# Redesigning a minibinder against a flavodoxin-like protein

The target was a flavodoxin-like domain-containing protein from an Atribacteria bacterium.

Target sequence: MNTLIVYYSRSGRTRKIANQIGLKIKSDIEEIKDKKNRSGIFGFINSGNEAHLKKTIPIDELEKDPSQYETVIIGTPIWANTLSTPIRSFLKEYQQKLKRVAFFCTSMGSDPKPVFLAMEKLAAQKPITVINITARDIKRMFHLEMVDKFVQDIKQANK

Starting binder sequence: QDFFDDDDDFDAFLRRLRRVLRAVENGEPVDEGEFYLFSDATLDQLLEVVDNYEDTGNEDQFFSSAASIIARGSSDAARRLQQ

This is the structural model for those sequences.
Amino acid sequence: MNTLIVYYSRSGRTRKIANQIGLKIKSDIEEIKDKKNRSGIFGFINSGNEAHLKKTIPIDELEKDPSQYETVIIGTPIWANTLSTPIRSFLKEYQQKLKRVAFFCTSMGSDPKPVFLAMEKLAAQKPITVINITARDIKRMFHLEMVDKFVQDIKQANK
Amino acid sequence: QDFFDDDDDFDAFLRRLRRVLRAVENGEPVDEGEFYLFSDATLDQLLEVVDNYEDTGNEDQFFSSAASIIARGSSDAARRLQQ
């Protein structure tokens, strides 16, 4: 019912999924902004190493206060078998403001379980549900049905 | 379009990286202009990191080694430009 999506996207794939979930569940949406230049080959390598080292970065204060929402959906690309650095920073900073959570990630097909376990630890709670959407799922349009199920599970839990 | 996004195929990324490094060594134009500032030794070190990943499959070692080489190569290039 009262739902916020918080996500980070470097290339737009995570943003696409966040927007599709937001339309289906009628949520507010906030993108975590990151001023670090992450484009190109240097950006890819440096971002992967940063995530591997479990670094955090300063993030701008969110315009939408997560504590005002019953459910916060948190979306991240997978970087080096873990969550992105902007989302790690968000979870560490906003852990105490999250009532209930759900997670989604975007990947090329790597195993999402370590990523969701790391996010669960950082959020200090079990998520309502999780979903990993691969580039292949998007190309074949399977992601639309997967998004529908994800939204339905969240709506059911919030009754 | 950009060279890759955050969920690109890692093998495709490595093939592109190798192609760019070899083009720079051969004096061929690339869009990734930062690589022109690297010495041939730095470029060879990056090629070796790619080769080591293809032998081992160790992504953590790839990211740590490549990031270190890029940082040193960028620092060396910046120092040369100040002179």

All structures and effects on binding were computed predictions, not measurements.

## 1. Arg16Tyr and Phe63Tyr

In the binder's first helix, Arg16 had no lasting contact with the target. Phe63, in its fourth helix, lay against target Phe44, Ile45, Gly48, Asn49 and Ala80. After Arg16Tyr and Phe63Tyr, the binder showed a predicted gain in affinity and became the running best.

Tyr16 reached target Ile41, while Tyr63 kept the old ring's partners. Burying more of Ile41 may have helped, but the swaps were not tested separately.

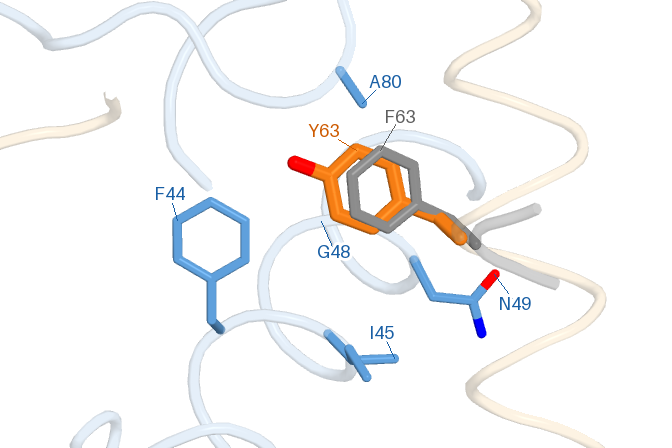
Phe63Tyr beside target Phe44, Ile45, Gly48, Asn49 and Ala80, with the old side chain gray, the new one orange and target residues blue. Here and below, any dashes link polar atoms that lie close in one sampled model; only those that persist from model to model count as bonds in the text.

## 2. Glu32Asp and Asp60His

The binder's loop residue Glu32 touched target Gly40 and Ile41, hydrogen-bonding to the latter's backbone. Asp60, in the fourth helix, touched target His52. Versus the running best, the Glu32Asp and Asp60His variant was predicted to be an equally good binder, and it was not adopted.

The shorter Asp32 lost the hydrogen bond, and His60 still met target His52. New hydrogen bonds from binder Asp6 may have compensated.

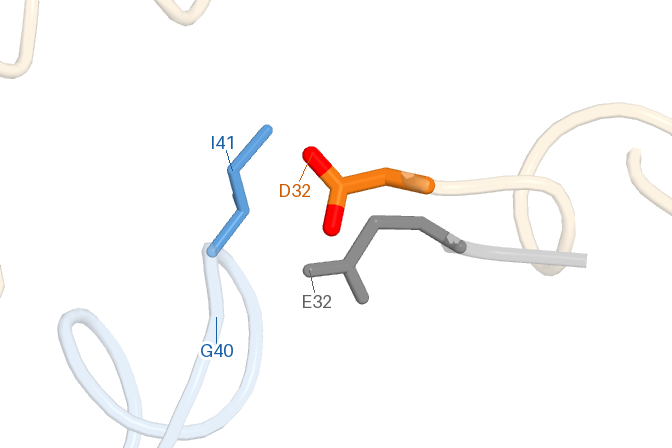
Glu32Asp beside target Gly40 and Ile41.

## 3. Val20Ala, Glu32Asp and Tyr63Phe

Binder Val20, in the first helix, shared target Ile41 with Glu32, while Tyr63 covered the patch around target Gly48. With Val20Ala, Glu32Asp and Tyr63Phe, modelled binding came out weaker than for the running best.

Ala20 hardly reached target Ile41, Asp32 again lacked the backbone hydrogen bond, and Phe63 retained its partners. Looser coverage of Ile41 was a plausible cause.

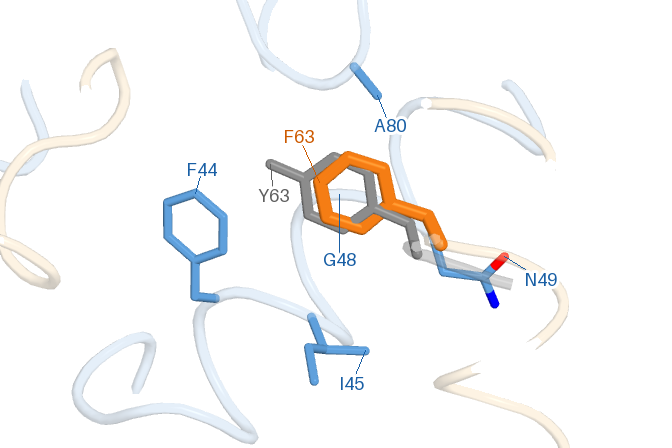
Tyr63Phe beside target Phe44, Ile45, Gly48, Asn49 and Ala80.

## 4. Leu17Phe, Glu34Ser and Asp60His

Binder Leu17 touched target Ile41, Glu34 in the second helix touched target Phe42, and Asp60 touched target His52. After Leu17Phe, Glu34Ser and Asp60His, computed affinity was on a par with the running best, which stayed in place.

Phe17 extended to target Ile45, Ser34 kept its contact, and His60 hydrogen-bonded to target His52 and the Ala80 backbone. The additional contacts brought no evident net benefit.

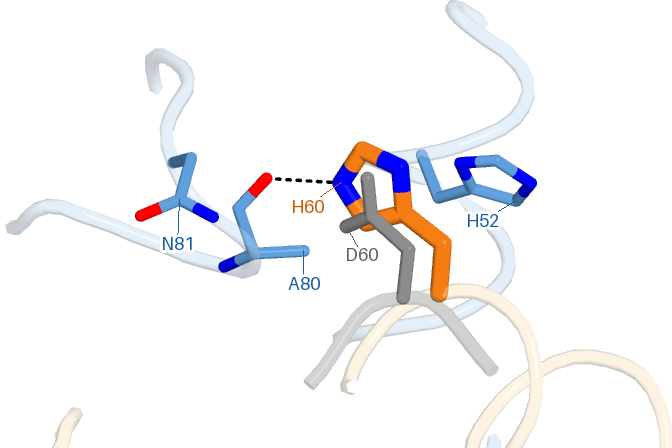
Asp60His beside target His52, Ala80 and Asn81.

## 5. Asp60Ser and Phe62Leu

Along the binder's fourth helix, Asp60 met target His52 and Phe62 met target Ile45. Versus the running best, the Asp60Ser and Phe62Leu variant was predicted to be a far weaker binder.

It could not be placed reliably on the target, so contacts offered no explanation and neither swap could be singled out.

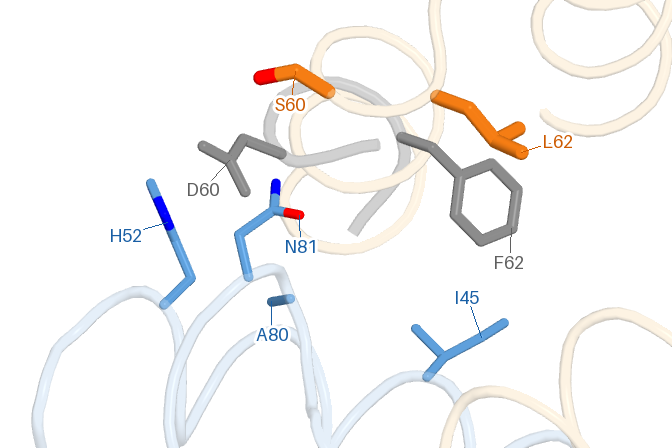
Asp60Ser and Phe62Leu, overlaid on the earlier design's pose, beside target Ile45, His52, Ala80 and Asn81.

## 6. Glu32Lys, Glu34Ser and Phe35Tyr

Binder Glu32 bonded to the target's Ile41 backbone, Glu34 touched target Phe42, and Phe35 rested against both residues. With Glu32Lys, Glu34Ser and Phe35Tyr, predicted binding came out far weaker than for the running best.

The variant's position was uncertain. Reversing a charge or putting a hydroxyl among nonpolar groups could have been costly, but both explanations remained speculative.

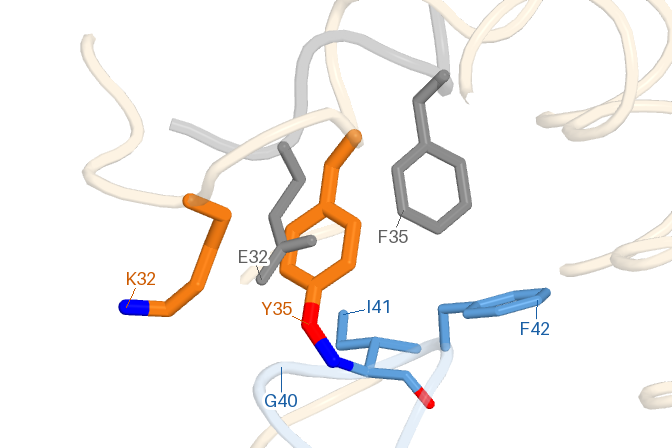
Phe35Tyr and Glu32Lys beside target Gly40, Ile41 and Phe42.

## 7. Asp60Gly

This lone swap removed the binder side chain that touched target His52. After Asp60Gly, the binder showed a computed gain in affinity and became the running best.

Gly60 only grazed target His52, and binder Glu32 lost its hydrogen bond, so the contacts did not explain the gain. Perhaps the aspartate had paid more for shedding water than it recovered at the interface.

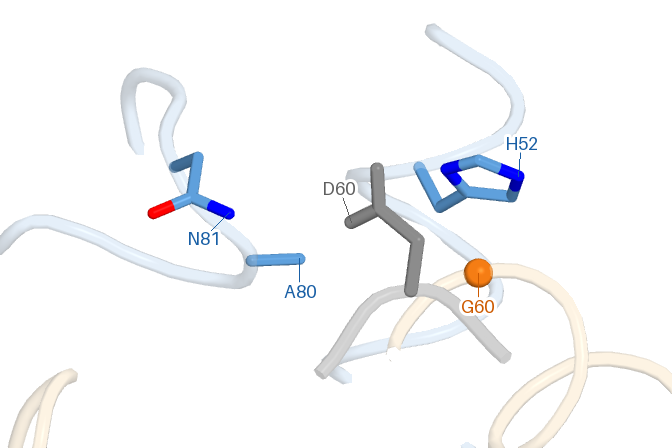
Asp60Gly beside target His52, Ala80 and Asn81.

## 8. Phe13Tyr and Phe62Tyr

Phe13, in the binder's first helix, nestled among target Ile41, Phe44 and Ile45, and binder Phe62 also touched Ile45. Versus the running best, the Phe13Tyr and Phe62Tyr variant was expected to be the weaker binder.

Tyr13 kept its neighbours, but Tyr62 nearly lost contact. That slackening, or a hydroxyl in the nonpolar surroundings of position 13, may have been responsible.

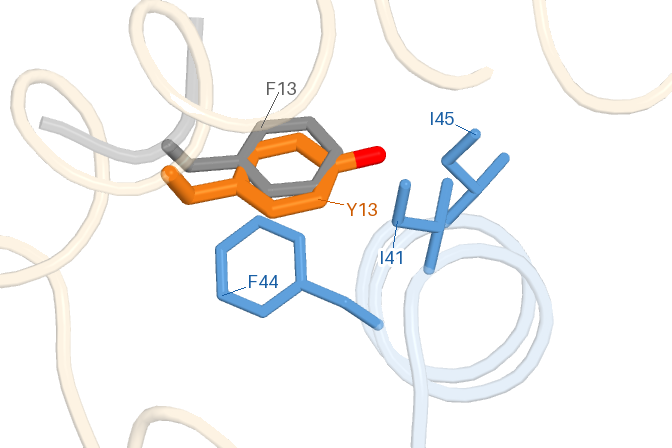
Phe13Tyr beside target Ile41, Phe44 and Ile45.

## 9. Phe4Leu and Asp5Leu

In the binder's N-terminal loop, Phe4 touched target Phe44, while Asp5 hydrogen-bonded to target Ser11 and, through its backbone, Arg10. With Phe4Leu and Asp5Leu, modelled binding came out stronger, and both swaps joined the running best.

Neither leucine made much contact. However, binder Asp7 gained a salt bridge to target Arg10 and a hydrogen bond to Ser11, suggesting that the loop had settled into a more favorable arrangement.

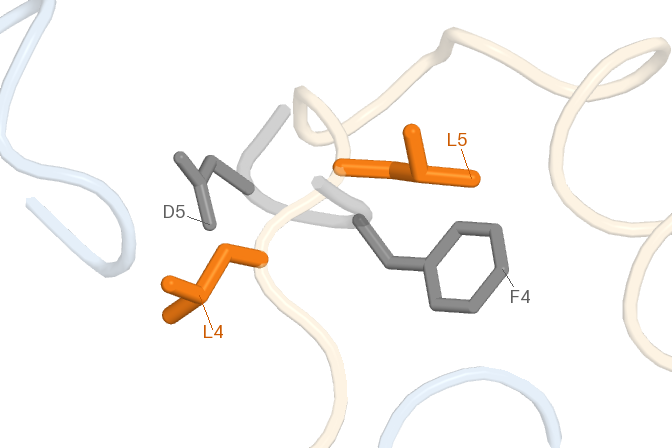
Asp5Leu and Phe4Leu, with the old binder overlaid on the new pose and no target residue near enough to draw.

## 10. Leu17Trp and Ser74Tyr

Binder Leu17 lay against target Ile41, and Ser74, in the fourth helix, just brushed target Phe42. After Leu17Trp and Ser74Tyr, the binder showed a large predicted loss in affinity relative to the running best.

Trp17 touched target Ile41 and Ile45, and Tyr74 settled against target Phe42. These added contacts did not account for the loss, though the bulky rings may have strained the binder's packing.

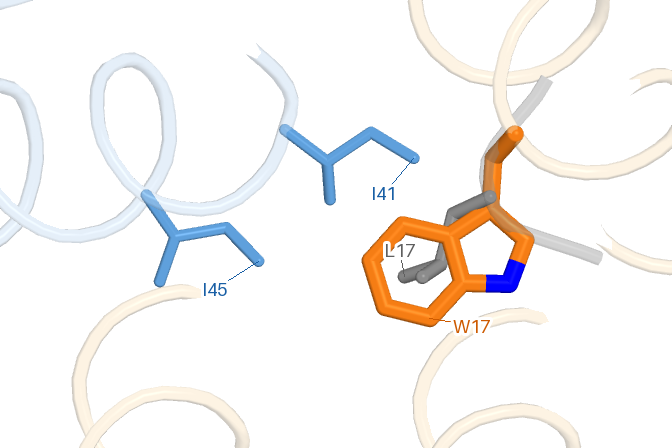
Leu17Trp beside target Ile41 and Ile45.

## 11. Asp8Glu and Gly60Ser

The binder's loop residue Asp8 touched target Ser107 and Met108, hydrogen-bonding to Ser110 and the Met108 backbone. Gly60 scarcely met target His52. Versus the running best, the Asp8Glu and Gly60Ser variant was predicted to be the weaker binder.

Glu8 formed a salt bridge with target Arg13 but lost the aspartate's hydrogen bonds, while Ser60 bonded to target His52. Binder Asp7 also left target Trp79, so the longer acid may have displaced the loop.

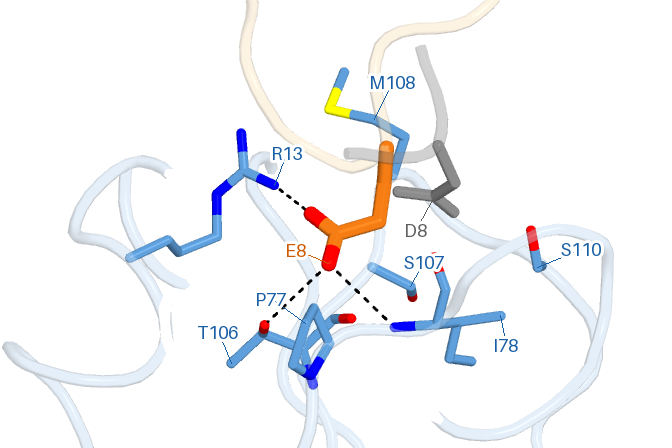
Asp8Glu among target residues including Arg13, Ile78, Ser107, Met108 and Ser110.

## 12. Val24Ala and Tyr63Phe

Val24, in the binder's first helix, had no consistent target contact, whereas Tyr63 still covered the patch around target Gly48. With Val24Ala and Tyr63Phe, computed binding came out weaker than for the running best.

Contacts at both positions were unchanged, although binder Asp7 traded target Arg10 for Arg13. This second setback with Phe63 hinted that tyrosine was preferred, but Ala24 could also have loosened the fold.

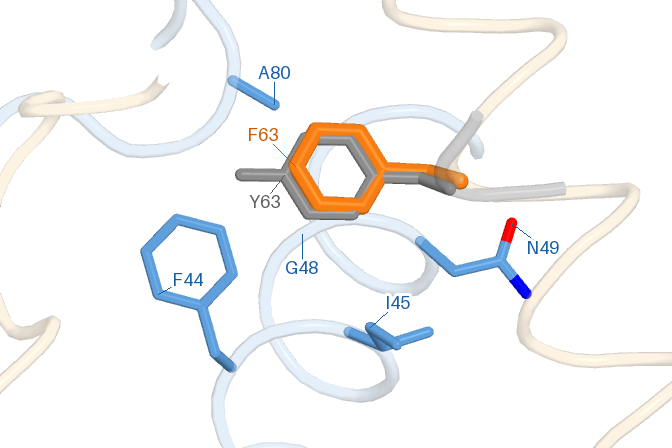
Tyr63Phe against target Phe44, Ile45, Gly48, Asn49 and Ala80.

## 13. Asp9Met and Phe13Gln

The binder's loop residue Asp9 touched target Met108, and Phe13 spanned target Ile41, Phe44 and Ile45. After Asp9Met and Phe13Gln, predicted affinity fell far below that of the running best.

Met9 kept its contact, but Gln13 lost both target isoleucines and held only Phe44. A polar amide was probably a poor substitute for a ring in this hydrophobic cluster.

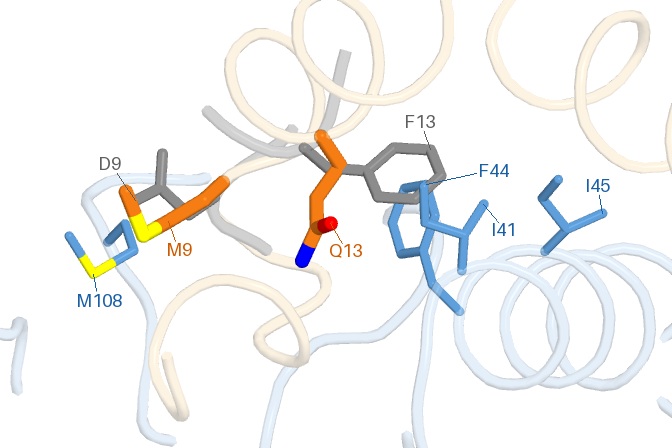
Phe13Gln and Asp9Met beside target Ile41, Phe44, Ile45 and Met108.

## 14. Glu34Gln

This swap neutralized binder Glu34, which leaned on target Phe42. Versus the running best, the Glu34Gln variant was expected to bind about equally well, and it was not carried forward.

Gln34 made the same contact, suggesting that the negative charge mattered little here.

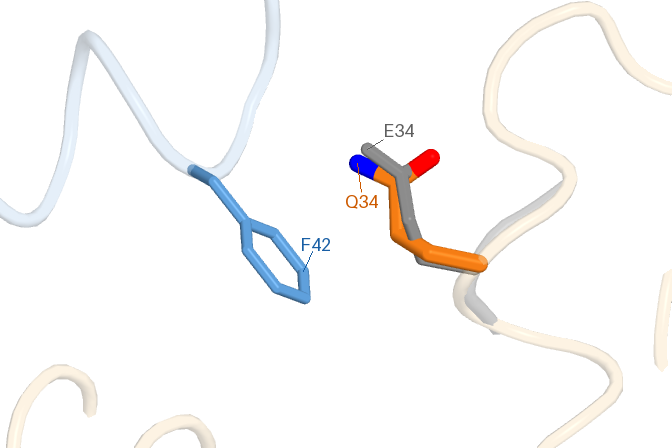
Glu34Gln beside target Phe42.

## 15. Gln1Ala, Phe3Leu and Leu5Asp

At the binder's N-terminus, Gln1 had no regular partner, Phe3 touched target Gly40, and Leu5 skimmed target Arg10. With Gln1Ala, Phe3Leu and Leu5Asp, modelled binding came out weaker than for the running best.

Neither Ala1 nor Leu3 held the target. Asp5 regained its hydrogen bonds and paired with target Arg13, while binder Asp6 and Asp7 lost their salt bridges. The restored acid may have competed with its neighbours.

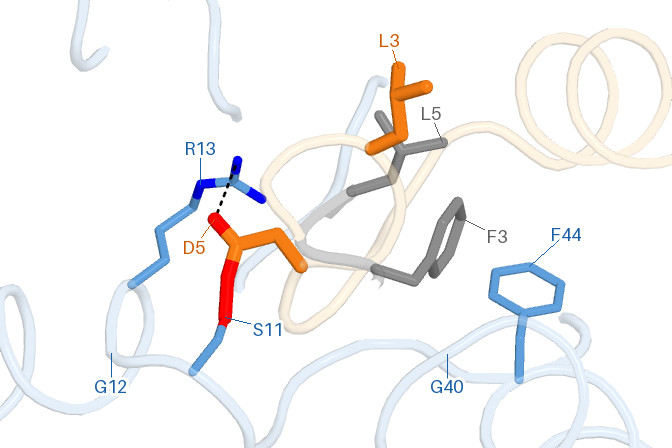
Leu5Asp and Phe3Leu beside target Ser11, Gly12, Arg13, Gly40 and Phe44.

## 16. Asp7Glu, Asp8Lys and Val20Met

Binder Asp7 engaged target Arg10, Ser11, Pro77 and Trp79, Asp8 held the target's Met108 loop, and Val20 touched target Ile41. After Asp7Glu, Asp8Lys and Val20Met, the binder showed a computed loss in affinity relative to the running best.

Glu7 kept target Ser11 but shifted its salt bridge to Arg13. Lys8 lost the aspartate's hydrogen bonds, and Met20 made only glancing contact. Disruption of the loop's polar network probably contributed.

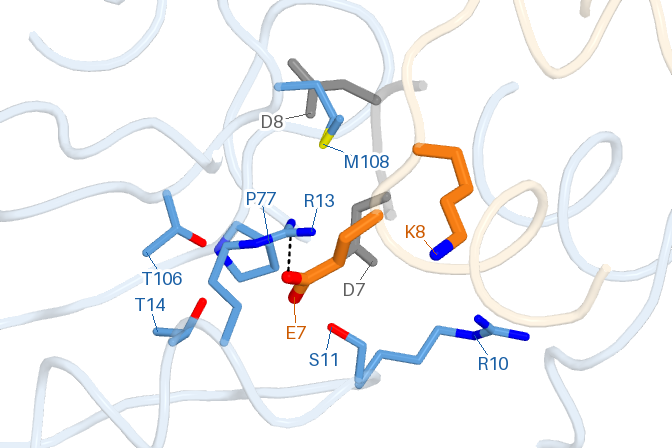
Asp7Glu and Asp8Lys among target residues including Arg10, Ser11, Arg13, Pro77 and Met108.

## 17. Asp9Asn, Ser64Val and Ile70Leu

Binder Asp9 touched target Met108. In the fourth helix, Ser64 grazed target Asn49 and His52, and Ile70 rested on target Phe42 and Ile45. The Asp9Asn, Ser64Val and Ile70Leu variant was predicted to be the stronger binder and replaced the running best.

Asn9 and Leu70 kept the same partners, Val64 additionally brushed target Leu53, and binder Phe62 regained target Ile45, a contact lost in variant 9. The helix may have fitted better, but these small changes did not identify a cause.

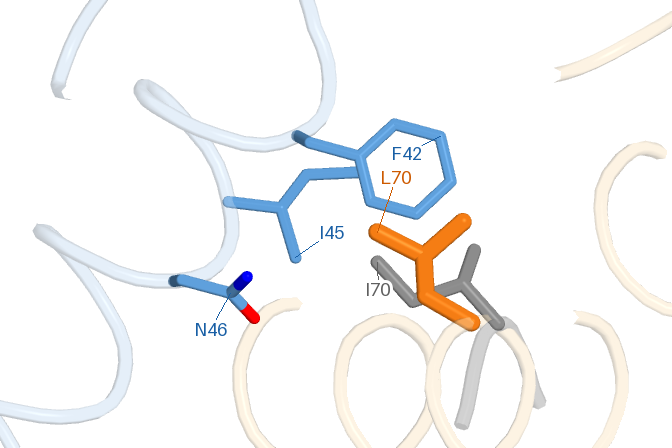
Ile70Leu beside target Phe42, Ile45 and Asn46.

## 18. Val20Thr and Ser39Val

Binder Val20 touched target Ile41, while the loop residue Ser39 had no persistent target contact. With Val20Thr and Ser39Val, predicted binding came out far weaker than for the running best.

Thr20 still touched target Ile41 and Val39 found no partner, but binder Asp8 lost its packing against target Ser107 and Met108. A hydroxyl against Ile41 may have been unfavorable, though an effect of Val39 could not be excluded.

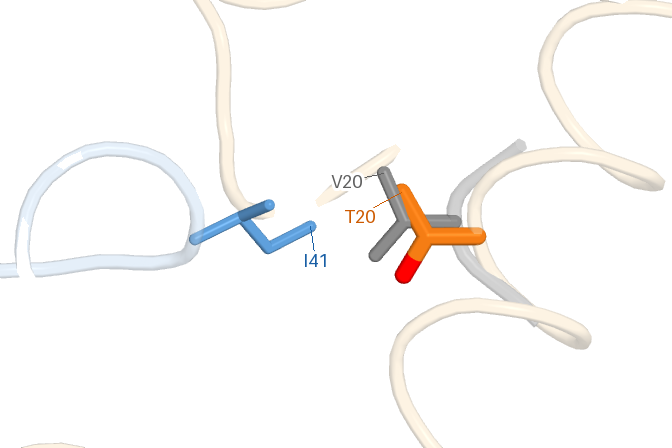
Val20Thr beside target Ile41.

## The resulting design

Variant 17 was the overall best, with predicted binding far stronger than at the start. It carried Phe4Leu, Asp5Leu, Asp9Asn, Arg16Tyr, Asp60Gly, Phe63Tyr, Ser64Val and Ile70Leu, and its interface was modelled with confidence.

Final binder sequence: QDFLLDDDNFDAFLRYLRRVLRAVENGEPVDEGEFYLFSDATLDQLLEVVDNYEDTGNEGQFYVSAASILARGSSDAARRLQQ

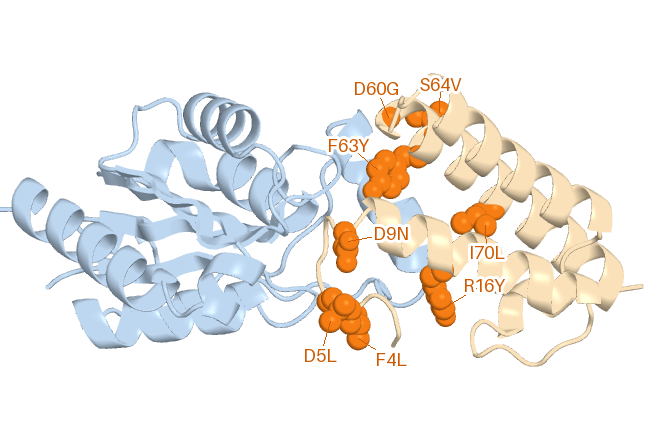
The final complex, with the target pale blue, the binder pale orange and side chains that differ from the start as orange spheres.

## What this target wants from a binder

The predictions favored close hydrophobic coverage of target Ile41, Phe42, Phe44 and Ile45. The binder supplied aromatic rings at positions 10, 13, 16, 35, 38, 62 and 63, with moderately sized aliphatic side chains at 17, 20 and 70.

They also favored short acids in the binder's N-terminal loop: Asp6 for target Arg13, Asp7 for target Arg10 and Trp79, and Asp8 for target Ser110 and the Met108 backbone. Elsewhere in the binder, glycine was preferred to aspartate at 60, and position 34 needed no charge.

Designs fared worse with polar groups at binder positions 13 or 20, tryptophan at 17, replacements for Asp8 or Phe62, or an acid restored at 5. Because those swaps came with others, each is a caution drawn from combinations rather than an isolated effect.